Designing a minibinder against a halobacterial TrmB family transcriptional regulator

Target, a TrmB family transcriptional regulator from Halobacteria: MTIPDPTRETSTEVLPVDPPELETVLRAVFGLRGSESSAYLGLLRIPDSSAAEVAAELDRDRSNVNRSLRTLRERGLAERRRVLLEDGGHVYRYSPTPLPVVRERMHAALAEWTETAHDRVDEFGADTEPVATADSDHGDVYASRAED

Starting binder and first parent sequence: SMGKYKEDIKELLKDKEFKEALKEGDKKDIIFMVEDFEEDNPTKSASEFAEYLKGLLKKAENEEEIKEFKEELLKAAQ

Computed backbone of the complex, before any changes:
């Protein structure tokens, strides 16, 4: 574990990156847009619902919600059942993956994403280094805005 | 045959997103739009229509058979 250097006066100009908002994290790490995350949260409030019921809950167009539900199903955040109605028609009913399970998956995915991000930082500028200068595995923690 | 479902096909083809799936989508995208239609129309006749189209799409084994499906669908709507 590395102990921070308390005498280091680091300007935010050296690291001009604001902490990401939740929406940024959801999109960048999990590929979820706001419409999809809002559909998942809506489904948590009214589990075992049709697309029409979720659309009404969110005050959104049913076909638009169905696209969000498709993405949720592809990502393992929702499941679908086809249910026979008494008149012979069918409806699809949707159930959310429980929030604690989703949160645990999100943390695990973020951990893996972060490891990859560190690898990419280590690759930054590697082609410019002399072979004989390797000394430490921790390298630079942050990438500059320059491209390799 | 698709001729049995002429009016259902005409209604489905009014949907711009379905037309986009026919034009640019793969088999799964087309099936999704058929199921989307069924969700808007939870009737016995719409379910039978949806199952008929999905049955044809699931039996299609290659791009040529998917193309034939698309051609017959458009022809039936005329």
């Amino acid at each position: 574990m590395t102990i921070p250097d308390p005498t280091r006066e680091t300007s935010t100009e050296v690291l001009p990156v604001d902490p990401p908002e939740l929406e940024t994290v959801l999109r960048a790490v999990f590929g979820l847009r706001g419409s999809e995350s809002s559909a998942y949260l809506g489904l948590l409030r009214i589990p075992d619902s049709s697309a029409a019921e979720v659309a009404a809950e969110l005050d959104r167009d049913r076909s638009n919600v169905n696209r969000s539900l498709r993405t949720l199903r592809e990502r393992g955040l929702a499941e679908r059942r086809r249910v026979l109605l008494e008149d012979g028609g069918h409806v699809y009913r949707y159930s959310p993956t429980p929030l604690p399970v989703v949160r645990e998956r999100m943390h695990a995915a973020l951990a893996e994403w972060t490891e990859t991000a560190h690898d990419r930082v280590d690759e930054f500028g590697a082609d410019t280094e002399p072979v004989a200068t390797a000394d430490s595995d921790h390298g630079d923690v942050y990438a500059s805005r320059a491209e390799d | 045959s698709m001729g049995k479902y002429k009016e259902d096909i005409k209604e489905l083809l009014k949907d711009k997103e379905f037309k986009e799936a026919l034009k640019e989508g793969d088999k799964k995208d087309i099936i999704f739009m058929v199921e989307d239609f069924e969700e808007d129309n939870p009737t016995k006749s719409a379910s039978e229509f949806a199952e008929y189209l999905k049955g044809l799409l699931k039996k299609a084994e290659n791009e040529e058979e998917i193309k034939e499906f698309k051609e017959e669908l458009l022809k039936a709507a005329q």

Every structure and binding outcome here is a computer prediction, not a measurement.

1. Binder E51, in helix 4, lies against target R82 and forms a salt bridge with it. Does E to A at position 51 leave binding better or worse than in the parent sequence? Prediction: Far worse. No reliable pose emerges. Alanine has neither the charge nor the reach to pair with the arginine, which suggests that this salt bridge helps hold the binder in place.

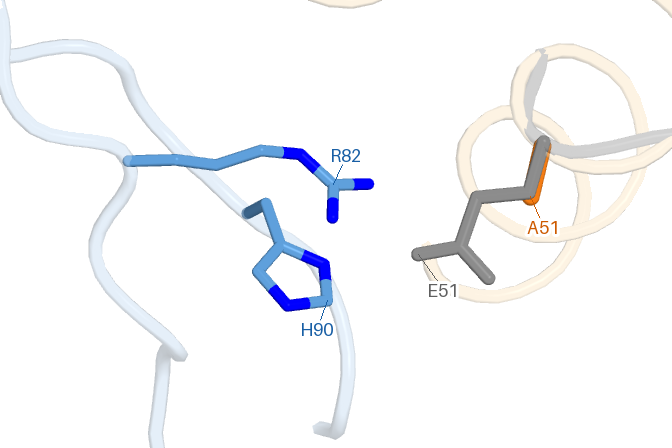
E to A at position 51, overlaid on the parent pose near target R82 and H90, with the old side chain gray, the new one orange and target residues blue. These views use one predicted model apiece and draw its polar contacts as dashes; the description keeps to bonds found in a majority of the models.

2. Binder D36, in helix 3, makes a salt bridge and a backbone hydrogen bond with target R62, and hydrogen bonds to target S63 and N66. If we change D to E at position 36, do we lose affinity? Prediction: Yes, affinity falls sharply. The binder cannot be placed with confidence. Since the charge is unchanged, the extra methylene probably pushes the carboxylate out of a closely fitted polar network.

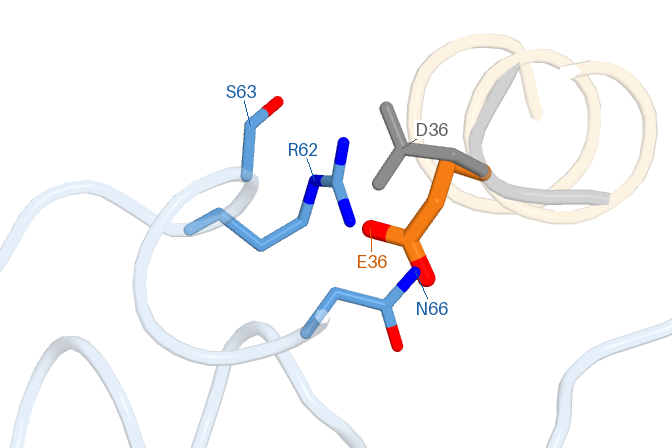
D to E at position 36, overlaid on the parent pose beside target R62, S63 and N66.

3. Binder E38, in helix 3, pairs with target R82 and hydrogen bonds to target Y92. True or false: E to Q at position 38 would cost the binder some binding? Prediction: True, binding is lost. The binder adopts a different pose, where Q38 has no lasting target contact. Glutamine is about the size of glutamate, so the missing negative charge is the likely cause.

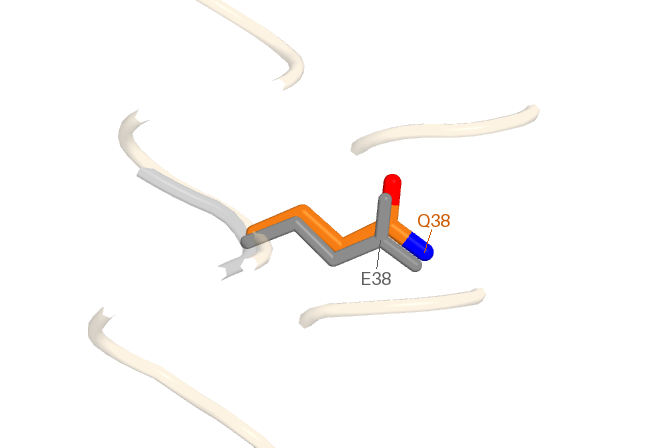
E to Q at position 38, with the parent overlaid on this design's pose and no target residue near enough to draw.

4. Binder D40, in helix 3, forms a salt bridge with target R62. Is binding better or worse with D to W at position 40? Prediction: Much worse. The model finds no dependable arrangement for the complex. A bulky, neutral indole cannot replace the salt bridge, and it may also crowd this polar part of the target.

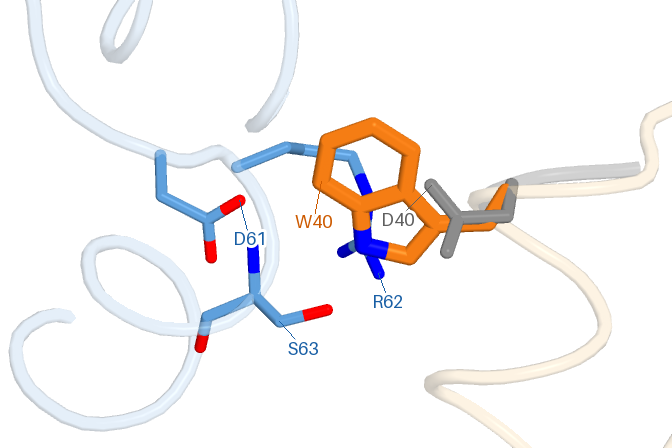
D to W at position 40, overlaid on the parent pose near target D61, R62 and S63.

5. Binder F32, in helix 3, rests against N66, R67 and R70 on a target helix. If we change F to N at position 32, does affinity drop? Prediction: Yes, it drops. N32 touches only R70. Binder D36 trades its salt bridge with target R62 for one with R70, while binder D29 loses its own bridge to R70. The phenyl ring seems to supply broad packing that also keeps nearby charge pairs aligned.

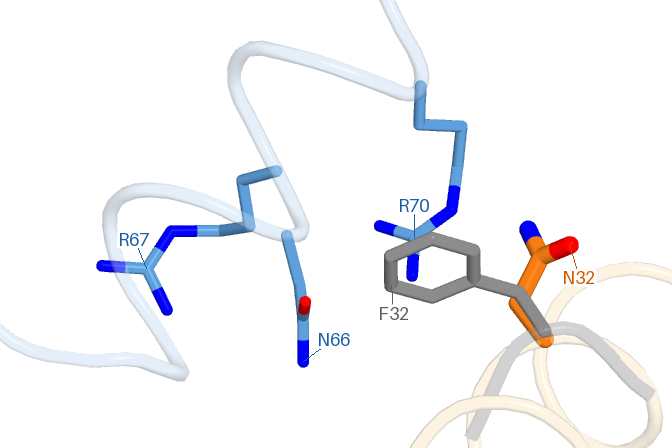
F to N at position 32, with target N66, R67 and R70.

6. True or false: F to W at position 32, enlarging the ring that lies on target N66, R67 and R70, would weaken binding? Prediction: True, and by a wide margin. No convincing pose is found. Aromatic character alone is apparently insufficient: asparagine may cover too little of this surface, while tryptophan may be too large to sit on it.

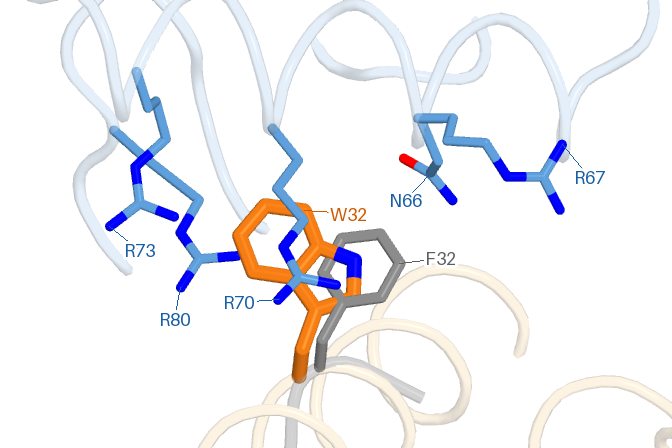
F to W at position 32, with target N66, R67, R70, R73 and R80.

7. Binder E38 contacts target R82 and Y92, and binder S47, in helix 4, hydrogen bonds to target H90, including its backbone. With E to H at position 38 and S to H at position 47, does this design hold the target better or worse than the parent sequence does? Prediction: Far worse. The binder's placement becomes uncertain. Losing the charge at 38 probably hurts, as in design 3, and histidine may be too big at 47, but the two effects cannot be separated.

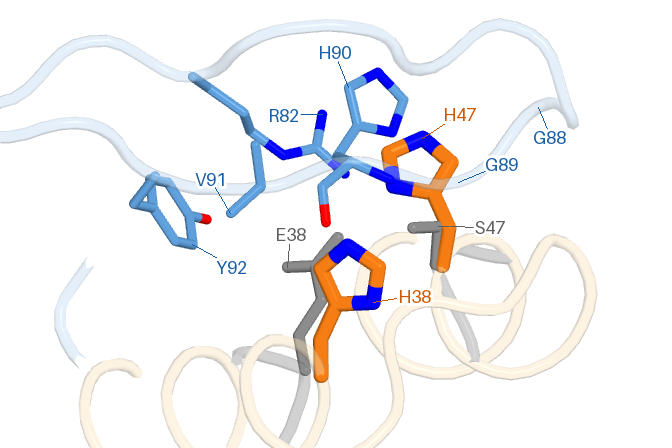
E to H at position 38 and S to H at position 47, overlaid on the parent pose near target R82, G88, G89, H90, V91 and Y92.

8. Binder D36 ties together target R62, S63 and N66. If we change D to Y at position 36, do we lose affinity? Prediction: Yes, affinity falls. The binder sits differently, with Y36 against target R80 and Y92 and hydrogen bonded to target Y94. These contacts apparently do not make up for the network around the small, charged aspartate.

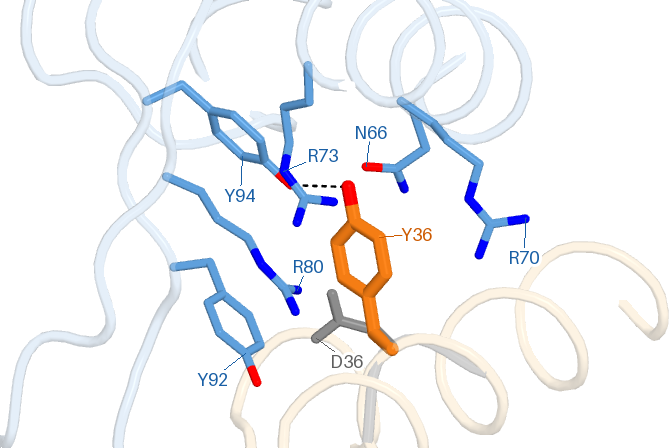
D to Y at position 36, with the parent overlaid on this design's pose near target N66, R70, R73, R80, Y92 and Y94.

9. Binder E39, in helix 3, forms a salt bridge with target R62, leans on target Y92 and hydrogen bonds to target Y94. True or false: E to Y at position 39 would cost binding? Prediction: True, a great deal is lost. The pose changes, and Y39 lies against target E74 instead. The original site may have no room for a rigid aromatic ring.

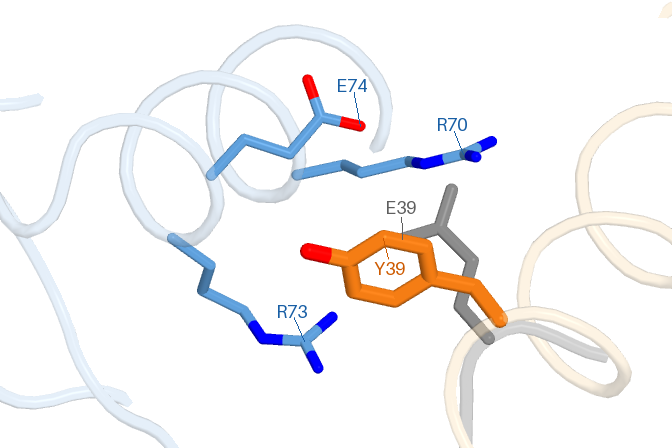
E to Y at position 39, with the parent overlaid on this design's pose near target R70, R73 and E74.

10. Binder D29, in helix 3, forms a salt bridge with target R70. Does D to Y at position 29 leave the binder binding better or worse? Prediction: Worse. In an altered pose, Y29 hydrogen bonds to target R82 and lies against both it and target H90. The charge pair with R70 probably helps set the binder's orientation.

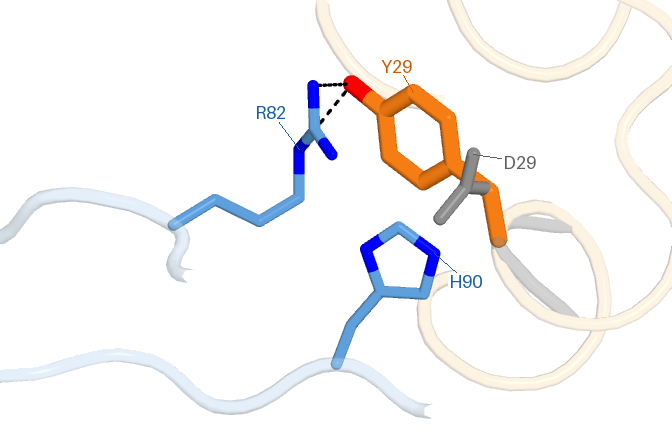
D to Y at position 29, with the parent overlaid on this design's pose beside target R82 and H90.

11. Binder E17, in helix 2, pairs with target R67, while binder E39 reaches target R62, Y92 and Y94. If we change E to A at position 17 and E to D at position 39, does affinity suffer? Prediction: Yes, severely. There is no trustworthy pose to inspect. Alanine cannot form the salt bridge, and aspartate may fall short of E39's partners, so either edit or both could be responsible.

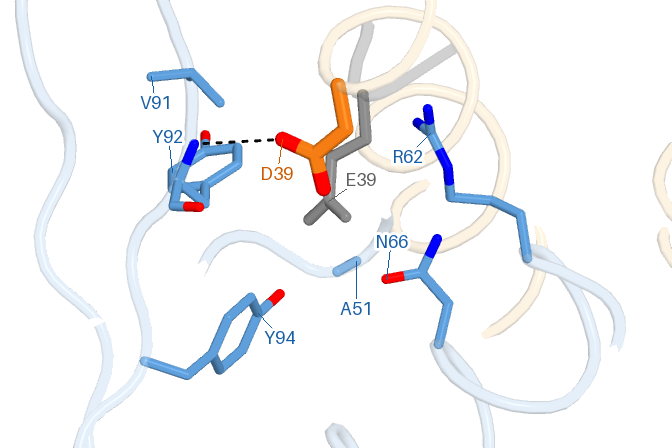
E to D at position 39, with target A51, R62, N66, V91, Y92 and Y94.

12. Binder E51 lies along target R82 and pairs with its charge. True or false: E to D at position 51 would cost the binder some binding? Prediction: False; it gains binding, and this design becomes the parent sequence. D51 keeps the salt bridge without the packing, and binder D36 loses its hydrogen bond to target S63. These contacts do not explain the gain, though a shorter, less flexible acid may hold R82 at a smaller entropic cost.

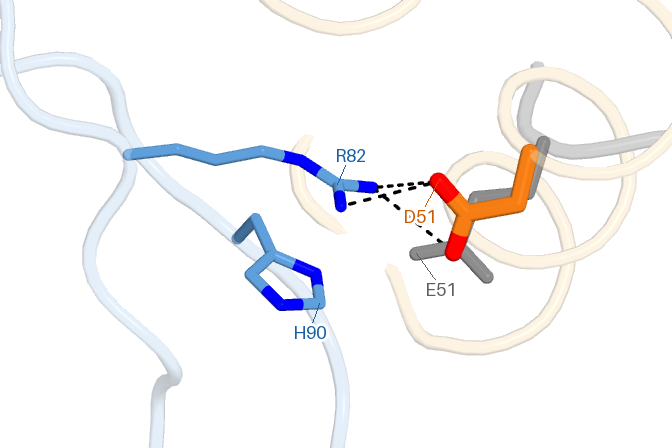
E to D at position 51, with target R82 and H90.

13. In the new parent sequence, binder E39 pairs with target R62, hydrogen bonds to target N66 and Y94, and rests on target Y92. Is binding better or worse with E to S at position 39? Prediction: Worse. S39 hydrogen bonds to the backbone of Y92, and binder P42 meets target L85. Serine is probably too short to replace the packing and polar contacts of a longer side chain.

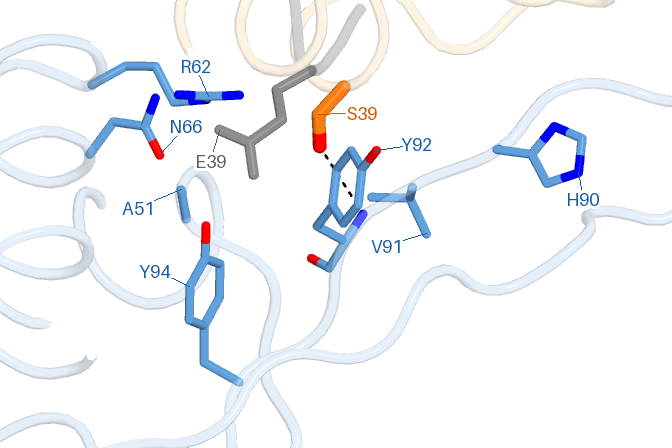
E to S at position 39, with target A51, R62, N66, H90, V91, Y92 and Y94.

14. Binder E35, in helix 3, pairs with target R80 and lies on target Y92, while binder D36 holds target R62 and N66. If we change E to W at position 35 and D to A at position 36, do we lose affinity? Prediction: Yes, it falls steeply. The model settles on no clear pose. Removing two acids that face arginines is a plausible cause, although neither edit's share is known.

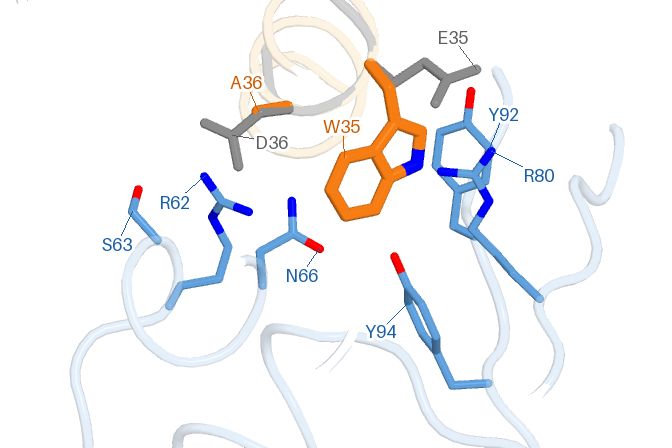
E to W at position 35 and D to A at position 36, overlaid on the parent pose near target R62, S63, N66, R80, Y92 and Y94.

15. Binder E39 contacts target R62, N66, Y92 and Y94, whereas binder L74, in helix 5, has no consistent target contact. True or false: E to Q at position 39 with L to E at position 74 would weaken binding? Prediction: False; binding improves, and both edits join the parent sequence. Q39 hydrogen bonds to the backbone of target H90 and Y92 and nestles against target V91 and Y92. Binder D36 regains its hydrogen bonds to target R62 and S63, though binder E38 and S47 lose theirs to the side chains of Y92 and H90. An amide can donate as well as accept hydrogen bonds, which may suit this target strand. Binder E74 still has no steady partner, but a contribution from it cannot be excluded.

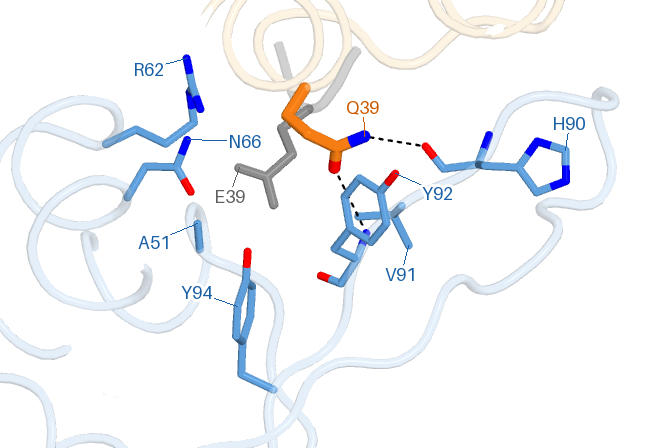
E to Q at position 39, with target A51, R62, N66, H90, V91, Y92 and Y94.

16. Binder F32 covers target N66, R67 and R70, and binder T43, in a loop, only grazes target D87 and G89. Do F to N at position 32 and T to Q at position 43 leave binding better or worse? Prediction: Far worse. N32 retains only R70, and Q43 just brushes G89. Binder D36 again pairs with R70 as binder D29 lets go. The resemblance to design 5 points to the missing ring, though the loop edit may add to the loss.

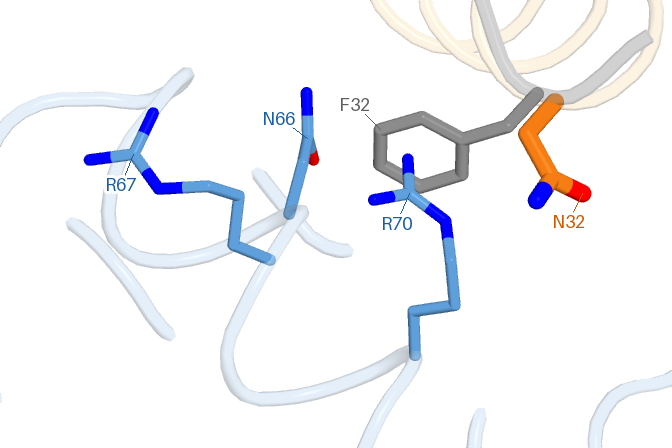
F to N at position 32, shown beside target N66, R67 and R70.

17. Binder D36 engages target R62, S63 and N66. If we change D to Y at position 36 in the current parent sequence, do we lose affinity? Prediction: Yes, affinity falls greatly. Y36 presses against S63 and N66 but makes none of aspartate's hydrogen bonds or its salt bridge. Packing alone seems a poor substitute at this site.

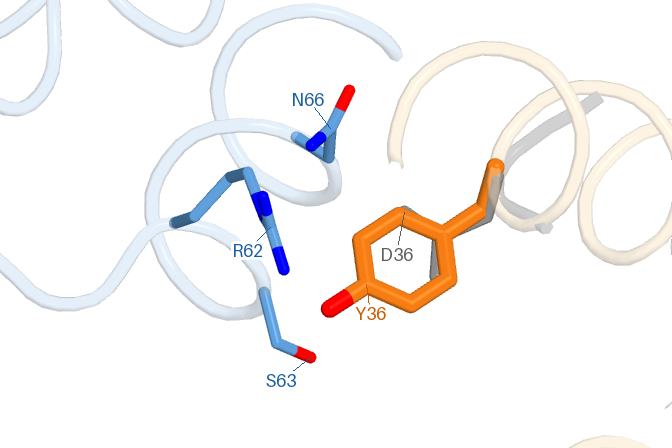
D to Y at position 36, with target R62, S63 and N66.

18. Binder Q39 contacts the target strand from H90 to Y92, and binder D51 pairs with target R82. True or false: Q to E at position 39 with D to E at position 51 would cost binding? Prediction: True, much is lost. E39 pairs with target R62, hydrogen bonds to target N66 and touches Y92, but lacks the bonds to the strand backbone. E51 again lies along R82 and keeps the salt bridge. With binder E74 still present, the result supports Q39 and D51 as a pair, perhaps because backbone bonding and a compact acid fit better than two glutamates.

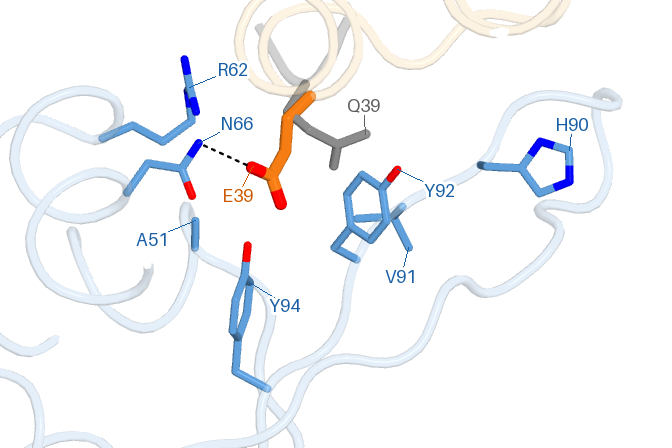
Q to E at position 39, with target A51, R62, N66, H90, V91, Y92 and Y94.

The best overall is design 15, which carries E to Q at position 39, E to D at position 51 and L to E at position 74. It is predicted to bind far better than the starting binder, and its interface is modelled with confidence.

Final binder: SMGKYKEDIKELLKDKEFKEALKEGDKKDIIFMVEDFEQDNPTKSASEFADYLKGLLKKAENEEEIKEFKEELEKAAQ

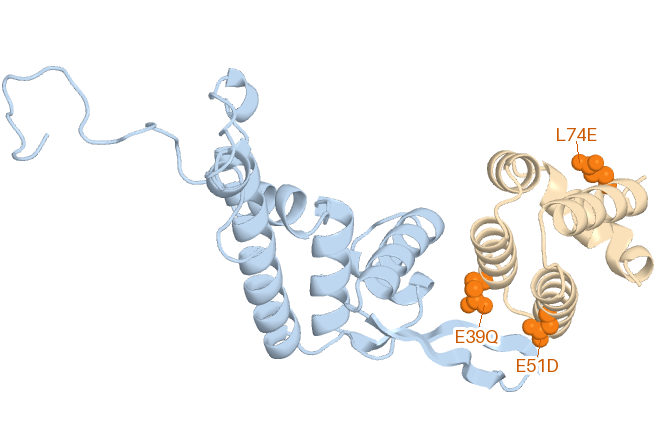
The whole final complex, with the target pale blue, the binder pale orange and the side chains that differ from the start as orange spheres.

What does this target want from a binder? The predictions favor an acidic face, built mainly on helices 3 and 4, that matches the target's arginines. On the target's helical side, binder E17 pairs with R67, binder D29 with R70, and binder D36 and D40 with R62. On its strands, binder E35 pairs with R80, and binder E38 and D51 with R82. Length matters along with charge, since aspartate is preferred to glutamate at both 36 and 51.

Among these charges, the predictions favor phenylalanine at 32 to cover target N66, R67 and R70. They also favor glutamine at 39 to hydrogen bond with the strand backbone, although its benefit is seen only alongside other edits. Binder K44 and S47 meet the target stretch from G88 to H90, and binder K54 hydrogen bonds to target Y92. Like binder E17 and E35, these are never edited alone, so their individual importance is less certain.

The predictions argue against removing the acids at 29, 36, 38, 40 or 51, replacing F32 with asparagine or tryptophan, shortening position 39 to serine, and placing large aromatics at 29, 36, 39 or 40. Even where such rings find new contacts, modelled binding is weaker than with well-fitted polar side chains.